# A nanobody against the rhodanese domain of dual specificity protein phosphatase 10

The target was the rhodanese domain of human dual specificity protein phosphatase 10.

Target sequence: PSQGPVIIDCRPFMEYNKSHIQGAVHINCADKISRRRLQQGKITVLDLISCREGKDSFKRIFSKEIIVYDENTNEPSRVMPSQPLHIVLESLKREGKEPLVLKGGLSSFKQNHENLCD

Starting nanobody, numbered sequentially along the chain: QVQLQESGGGLVQPGGSLRLSCAASGFTINDYSMSWVRQAPGEGREWVSYIPPGIDFAYYADSVKGRFTIARDNVKNTLYLLMDSLKSDDTAVYYCARAGEPRTISIRPEDYTVWGQGTQVTVSS

Modelled complex:
């Protein structure tokens, strides 16, 4: 049986807690130290996943795609290198993953699929 | 020479089935978000279904859930819309559309920049 993609929410935990895409896994990228360590390869995206269920889902990725989003980014190439979305995407690419970005972030998703958000 | 060409439309009785095809050329359909959009006479466009790049997860409008299935055939580079249990309300021109950017999930109407010519589906008794 097929499994859906792993959806990663790069926003601050408070925003994730208010609303997020159903089933999305929160990544704990709030502080600069964690982001720098992720950039340097000292830790992985798995290390920053906030909850055990999210870690388990991430570990079960075989060849399925990973979807990453933030609040409202339309153009991932314009995101500052210090921002969580960019850092997470680059870290996943270094791990050999093929992440996809949700264009327009949660803001756009809610406009079209509010019933799929918690 | 990026092109989308729909086919498979026609006249069908209520309760009938059709399979629409969208042949793509000039790009690999698995790299892009793809959608089926319909427009009934005198009405605006309705997003019927879409499918993200490289993923079998699909979205369906409430009006067609359980009756329509979107599918991608990467060997033939063709997008399908399998339509079952057709109703008169399904009468429309059906368009295949591709998002402008590869390897992004595109859910907004303005993200779709490549369109086919459309194929007519008419459901009447």
């Amino acid at each position: 049986p097929s499994q859906g993609p792993v959806i990663i929410d790069c926003r601050p935990f408070m925003e994730y807690n208010k609303s997020h895409i159903q089933g999305a896994v929160h990544i704990n990228c709030a502080d600069k130290i964690s982001r720098r360590r992720l950039q340097q390869g000292k830790i992985t995206v798995l290390d920053l996943i906030s909850c055990r269920e999210g870690k388990d889902s991430f570990k079960r990725i075989f060849s399925k795609e990973i979807i990453v989003y933030d609040e409202n980014t339309n153009e991932p190439s314009r995101v500052m290198p210090s921002q969580p979305l960019h850092i997470v995407l680059e870290s996943l690419k270094r791990e050999g993953k093929e992440p996809l970005v949700l264009k327009g972030g949660l803001s756009s998703f809610k406009q079209n699929h509010e019933n799929l958000c918690d | 020479q990026v092109q989308l060409q729909e086919s498979g439309g026609g006249l069908v009785q209520p309760g009938g089935s059709l399979r629409l095809s969208c042949a793509a050329s000039g790009f690999t359909i698995n790299d892009y978000s793809m959608s089926w959009v319909r427009q009934a006479p005198g009405e605006g466009r309705e997003w019927v279904s879409y499918i993200p790049p490289g993923i079998d997860f699909a979205y369906y409008a409430d009006s067609v859930k359980g009756r329509f299935t979107i599918a991608r055939d990467n060997v033939k580079n063709t997008l399908y819309l399998l339509m079952d249990s057709l109703k008169s309300d399904d009468t429309a021109v059906y368009y295949c559309a591709r998002a402008g950017e590869p390897r992004t999930i595109s859910i907004r109407p303005e993200d779709y920049t490549v369109w086919g010519q459309g194929t007519q589906v008419t459901v009447s008794s």

Every structure and binding effect described here was predicted by computation, not measured.

## The CDR loops and the target's nonpolar surface

The first design, with Ser33Thr in CDR1, Ile55Leu in CDR2 and Ile107Val in CDR3, was predicted to bind better than the starting nanobody and became the current lead. The starting binder could not be placed reliably on the target. Now Leu55 lay against target Pro5, Glu65 and Leu100, while Val107 met target Phe109 and His113 and hydrogen-bonded through its backbone to Asn112. Thr33 made no lasting contact. The two aliphatic side chains plausibly suited these partly nonpolar patches, but their separate contributions were unknown.

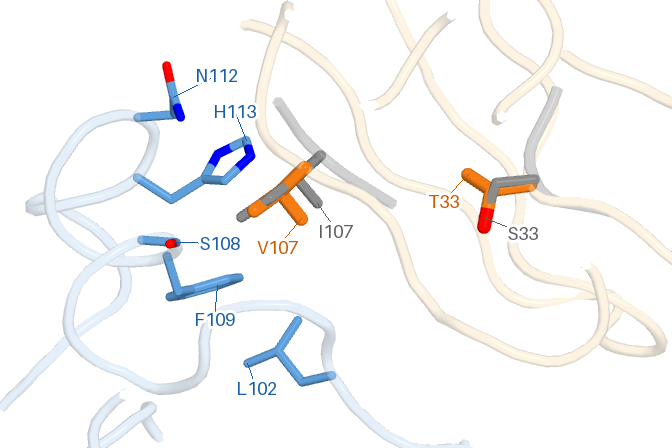
Ile107Val and Ser33Thr, with old side chains in gray, new ones in orange, and target residues including Phe109, Asn112 and His113 in blue. In every panel, a dashed line is a polar contact in that particular model; only those that persist from model to model count as bonds in the text.

Adding Asn30Ser in CDR1, Pro52Leu in CDR2 and Thr104Val in CDR3 was a large predicted improvement, and this design became the current lead. Position 30 stayed out of contact, and Leu52 only grazed target Ile67. Val104 rested against target Lys103, which threonine had merely brushed. Binder Trp47, in the framework, reached target His113, while Leu55 loosened from target Leu100. These modest changes did not readily explain so large a gain.

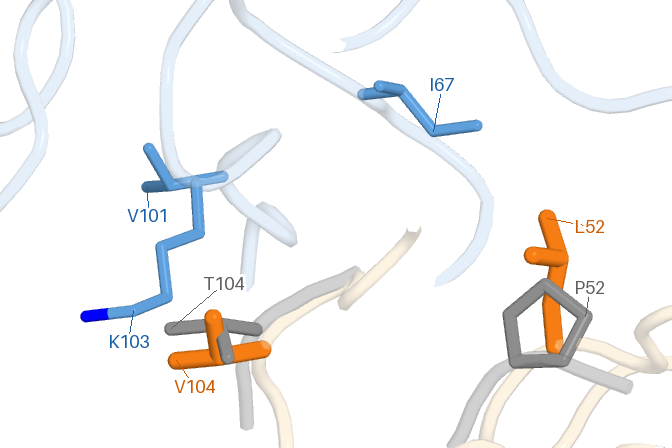
Thr104Val and Pro52Leu, with target Ile67, Val101 and Lys103.

## CDR3 and the target helix

With Arg103Gly, Val107Ile and Arg108Asn in CDR3, computed affinity held steady, and the current lead was kept. Glycine gave up Arg103's hydrogen bond to the backbone of target Glu98 and most of its contact with Leu100. Ile107 kept target Phe109 and reached Leu102, but lost the backbone bond to Asn112. Asn108 bonded to target Ser108 and Asn112, where arginine had bonded to Asn74. Gains and losses may have balanced.

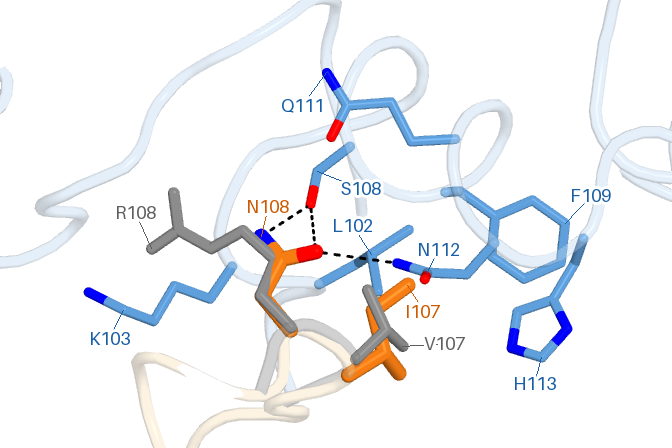
Val107Ile and Arg108Asn, with target residues including Leu102, Ser108, Phe109 and Asn112.

The design combining Tyr59Leu in CDR2 with Val107Gln and Arg108Phe was expected to bind less strongly and was dropped. Tyr59 had touched target His113 and Leu116, whereas leucine reached only His113. Gln107 added hydrogen bonds to the target backbone at Lys103 and Phe109, and Phe108 lay against target Ser108 and Gln111 without bonding to Asn74. Binder Trp47 and Arg103 also gained hydrogen bonds, but Glu101 lost its salt bridge to target Lys103. The new bonds may not have repaid the lost packing and charge pairing, since polar groups must shed water to enter an interface.

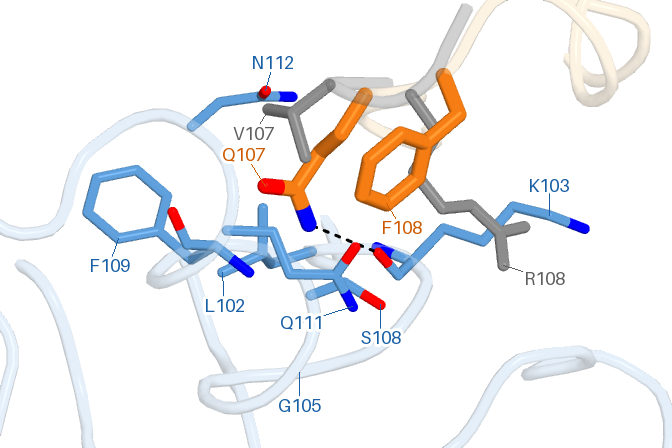
Val107Gln and Arg108Phe, with target residues including Lys103, Ser108, Phe109 and Gln111.

After Arg108Val alone, predicted affinity was about the same, and the current lead stood. Valine kept the contact with target Ser108 but could not hydrogen-bond to Asn74. Elsewhere, binder Leu55 and Val107 gained nonpolar contacts while Trp47 and Arg103 lost contacts. Neither arginine's charge nor its hydrogen bond seemed essential at position 108.

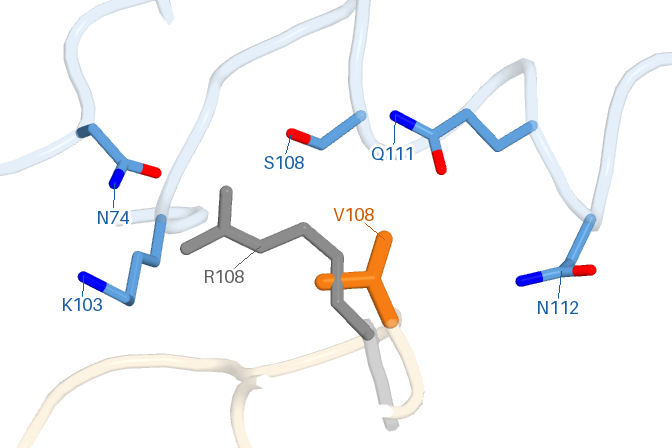
Arg108Val, with target residues including Asn74 and Ser108.

Carrying Ile29Leu in CDR1, Asp56Ser in CDR2 and Val107Leu, the binder was modelled to bind much as before, and the substitutions were not kept. Positions 29 and 56 had no stable contact before or after. Leu107 lay against target Leu102 and Phe109, and its backbone hydrogen bond moved from target Asn112 to His113. As with isoleucine, the site appeared to accept a slightly larger aliphatic group without rewarding it.

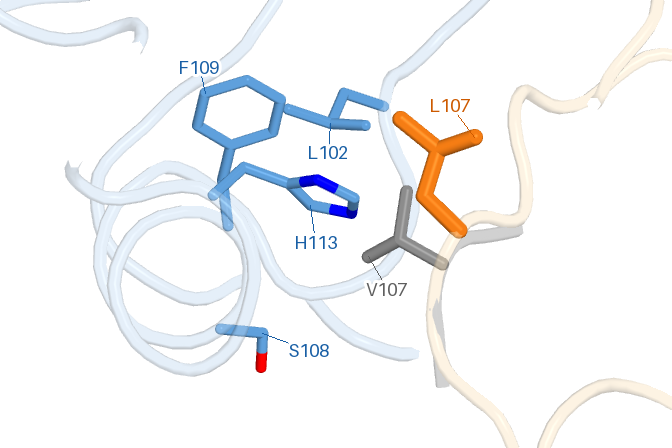
Val107Leu, with target Leu102, Ser108, Phe109 and His113.

## The target loops and the polar contacts around Ser108

The design with Leu55Ile and the CDR3 substitutions Ala99Gly and Val104Thr was predicted to bind about equally, leaving the current lead in place. Ile55 settled against target Pro5 and Lys64, which leucine had only skimmed, and position 99 remained out of contact. Thr104 gave up valine's packing against target Lys103, and binder Glu101 lost its salt bridge, while Arg103 gained a backbone bond to target Val101. Two earlier substitutions had thus been reversed at little net cost, suggesting that neither Leu55 nor Val104 was indispensable.

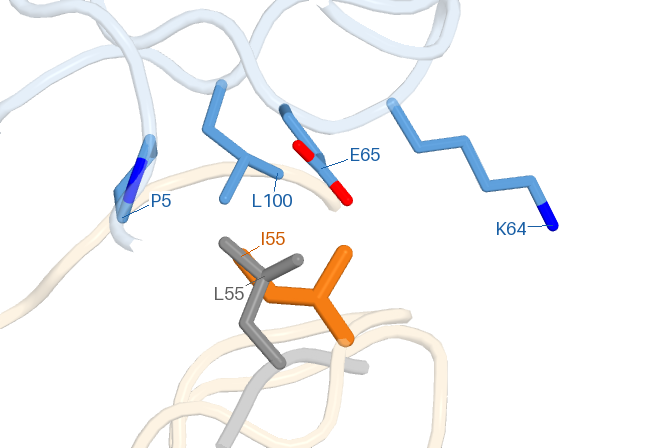
Leu55Ile, with target Pro5, Lys64, Glu65 and Leu100.

Arg108Gln alone was computed to be a wash and was not carried forward. Glutamine replaced the hydrogen bond to target Asn74 with bonds to Ser108 and Gln111, while binder Trp47 and Tyr59 lost contact with target His113 and Leu116, respectively. Here too, extra hydrogen bonds brought no evident advantage, perhaps because water served these polar groups about as well.

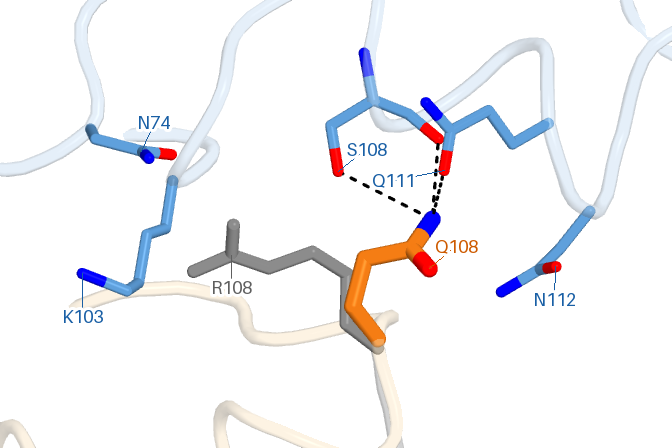
Arg108Gln, with target residues including Asn74, Ser108 and Gln111.

When Leu52His and Val104Ala accompanied Arg108Gln, predicted affinity fell sharply, and the design was discarded. No dependable binding geometry emerged, so new contacts could not be read. Because Arg108Gln had been tolerated alone, suspicion fell on the other substitutions or on the combination. Histidine put a polar ring where leucine had approached target Ile67, and alanine shortened the side chain that had met target Lys103.

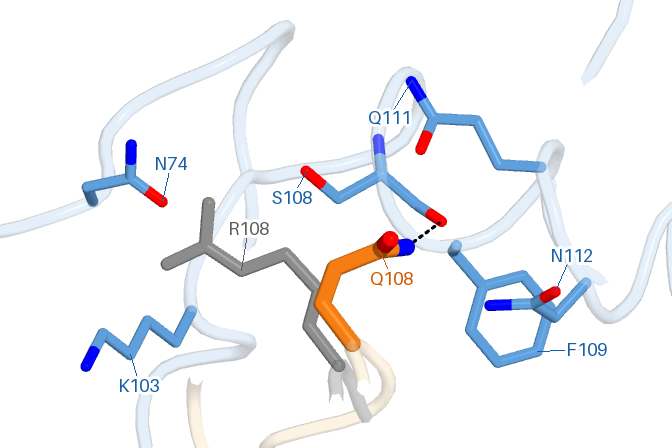
Arg108Gln, with target residues including Asn74, Lys103 and Ser108.

## CDR2 and the surfaces around target Phe109 and Leu100

The Tyr59Trp design was predicted to bind far more strongly and became the current lead. Tyrosine had lain against target His113 and Leu116, whereas tryptophan kept Leu116 and reached Phe109. Binder Leu55 and Val107 also gained packing against target Leu100 and Leu102, respectively, although Phe57 left target Gly4 and Arg103 lost its hold on target Glu98 and Leu100. As the only substitution, Tyr59Trp accounted for the gain. Its broad indole ring probably covered this hydrophobic patch more fully than tyrosine or leucine could.

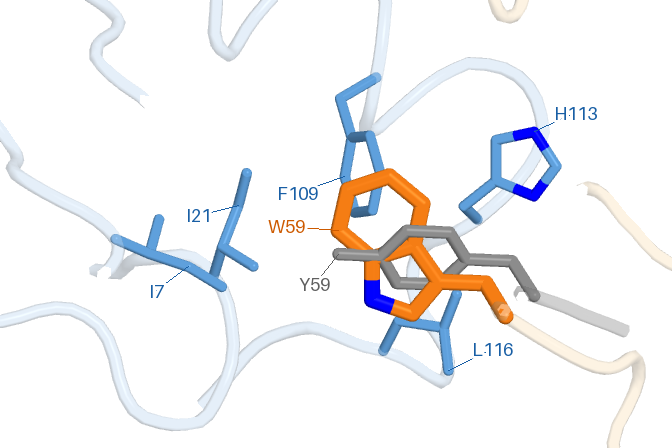
Tyr59Trp, with target Ile7, Ile21, Phe109, His113 and Leu116.

After Tyr50Gln and Trp59Lys in CDR2, together with Arg108Ser, computed affinity was far lower, and the current lead was retained. Tyr50 had both touched and hydrogen-bonded to target His113, and Trp59 had covered target Phe109 and Leu116. None of the three new residues held a contact. The binder shifted, losing the bond from its framework Asp62 to target Asn115 and bringing its Glu101 near the like charge of target Glu75. Given the tolerance of position 108, loss of the aromatic rings seemed the likelier cause.

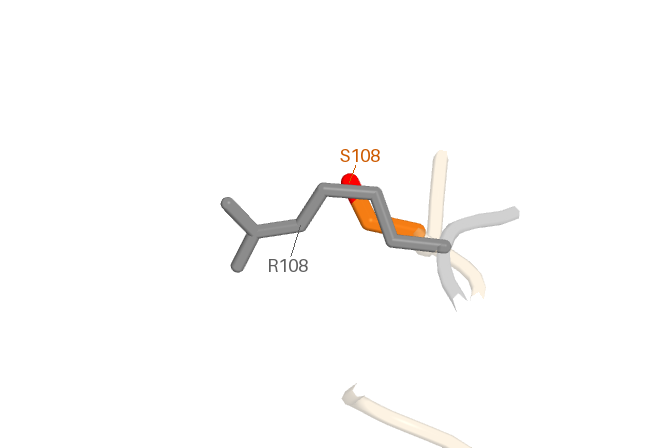
Arg108Ser, with the old binder laid onto the new pose and no target residue near enough to be drawn.

Bearing Pro53Phe and Leu55Ser in CDR2 along with Val104Met, the binder was expected to bind far less readily, and the design was set aside. It could not be positioned with confidence. In the current lead, Pro53 and Leu55 both rested on target Leu100, Leu55 also met target Pro5 and Glu65, and Val104 just brushed target Val101. Phenylalanine may have crowded or reshaped the loop, and serine removed nonpolar surface, but a cost from methionine could not be excluded.

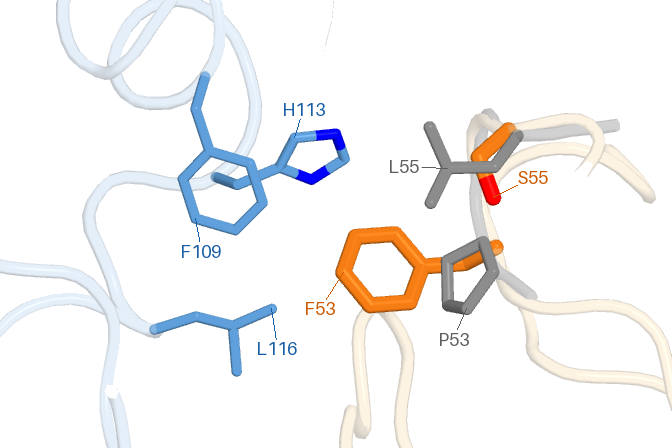
Pro53Phe and Leu55Ser, with the old binder laid onto the new pose and target Phe109, His113 and Leu116 drawn.

## CDR3 beside target Leu102 and Lys103

The Ser106Ala design was predicted to bind about as well as the current lead, which was kept. This CDR3 serine had made only glancing contact with target Lys103, and alanine made none that persisted. The hydroxyl group apparently contributed little.

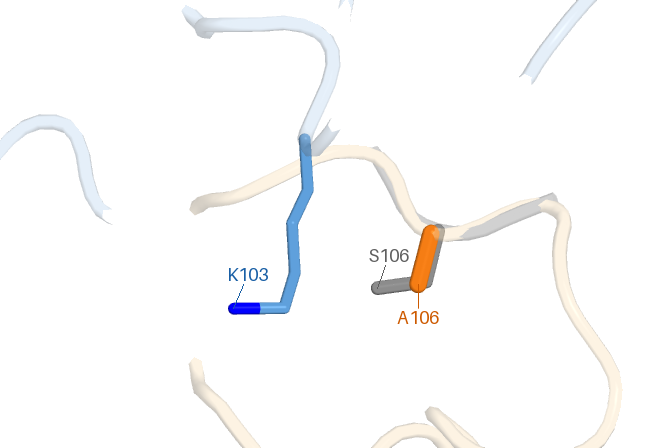
Ser106Ala, with target Lys103.

Trp59Met with Val107Trp and the CDR3 substitution Asp111Glu was a large predicted setback and was not adopted. No reliable complex was obtained. Val107 had fitted against target Leu102, Phe109 and His113, where tryptophan may have been too bulky. Met59 lacked the indole ring, and Glu111 lengthened a side chain that had touched target Lys103. These possible costs could not be separated.

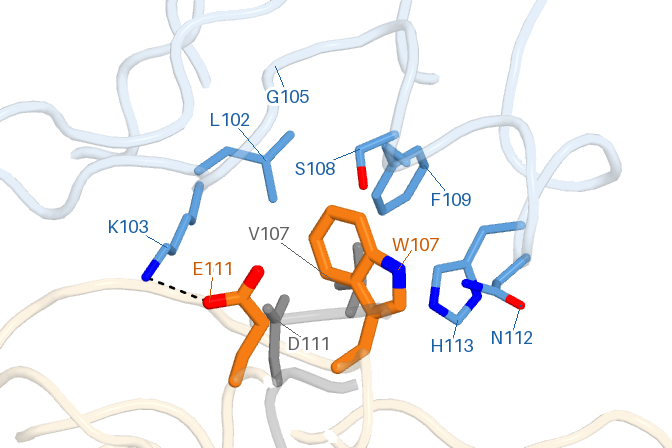
Val107Trp and Asp111Glu, with target residues including Leu102, Lys103, Phe109 and His113.

## The interface as a whole

The best design overall was the one that introduced Tyr59Trp, and it was predicted to bind far better than the start, with a confidently modelled interface. It also carried Asn30Ser, Ser33Thr, Pro52Leu, Ile55Leu, Thr104Val and Ile107Val.

Final sequence: QVQLQESGGGLVQPGGSLRLSCAASGFTISDYTMSWVRQAPGEGREWVSYILPGLDFAWYADSVKGRFTIARDNVKNTLYLLMDSLKSDDTAVYYCARAGEPRVISVRPEDYTVWGQGTQVTVSS

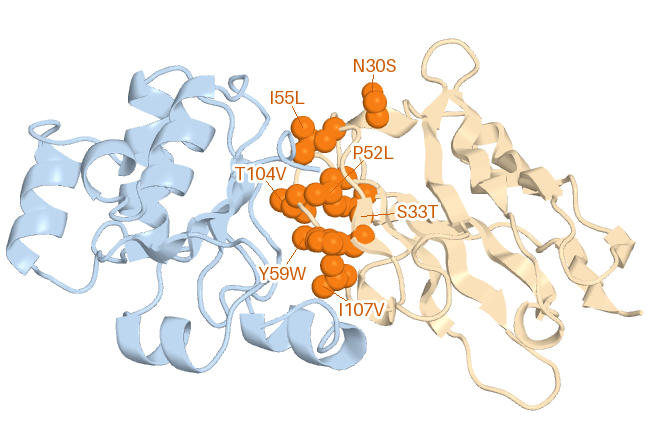
The whole final complex, with the target in pale blue, the binder in pale orange and side chains that differ from the start as orange spheres.

The predictions favored a binder that covered the target's hydrophobic surface around Leu102, Phe109 and Leu116, with tryptophan at position 59 and a modest aliphatic side chain at 107. The binder's aromatic Trp47 and Tyr50 met target His113, while its nonpolar Pro53, Leu55 and Phe57 covered the patch at target Pro5 and Leu100. Binder Ile105, never varied, lay against target Ile67, Leu100 and Leu102 and paired backbone to backbone with Val101 and Lys103. Acidic binder residues completed the interface, with Glu101 and Asp111 at target Lys103 and Asp62 at target Asn115.

Binder positions 106 and 108 tolerated the single substitutions tried, and extra hydrogen bonds from 108 brought no predicted gain. The predictions disfavored designs that removed the aromatic rings at 50 or 59, put bulky rings at 53 or 107, or made 52, 55 or 107 polar, although each of these cautions rested on substitutions made in combination.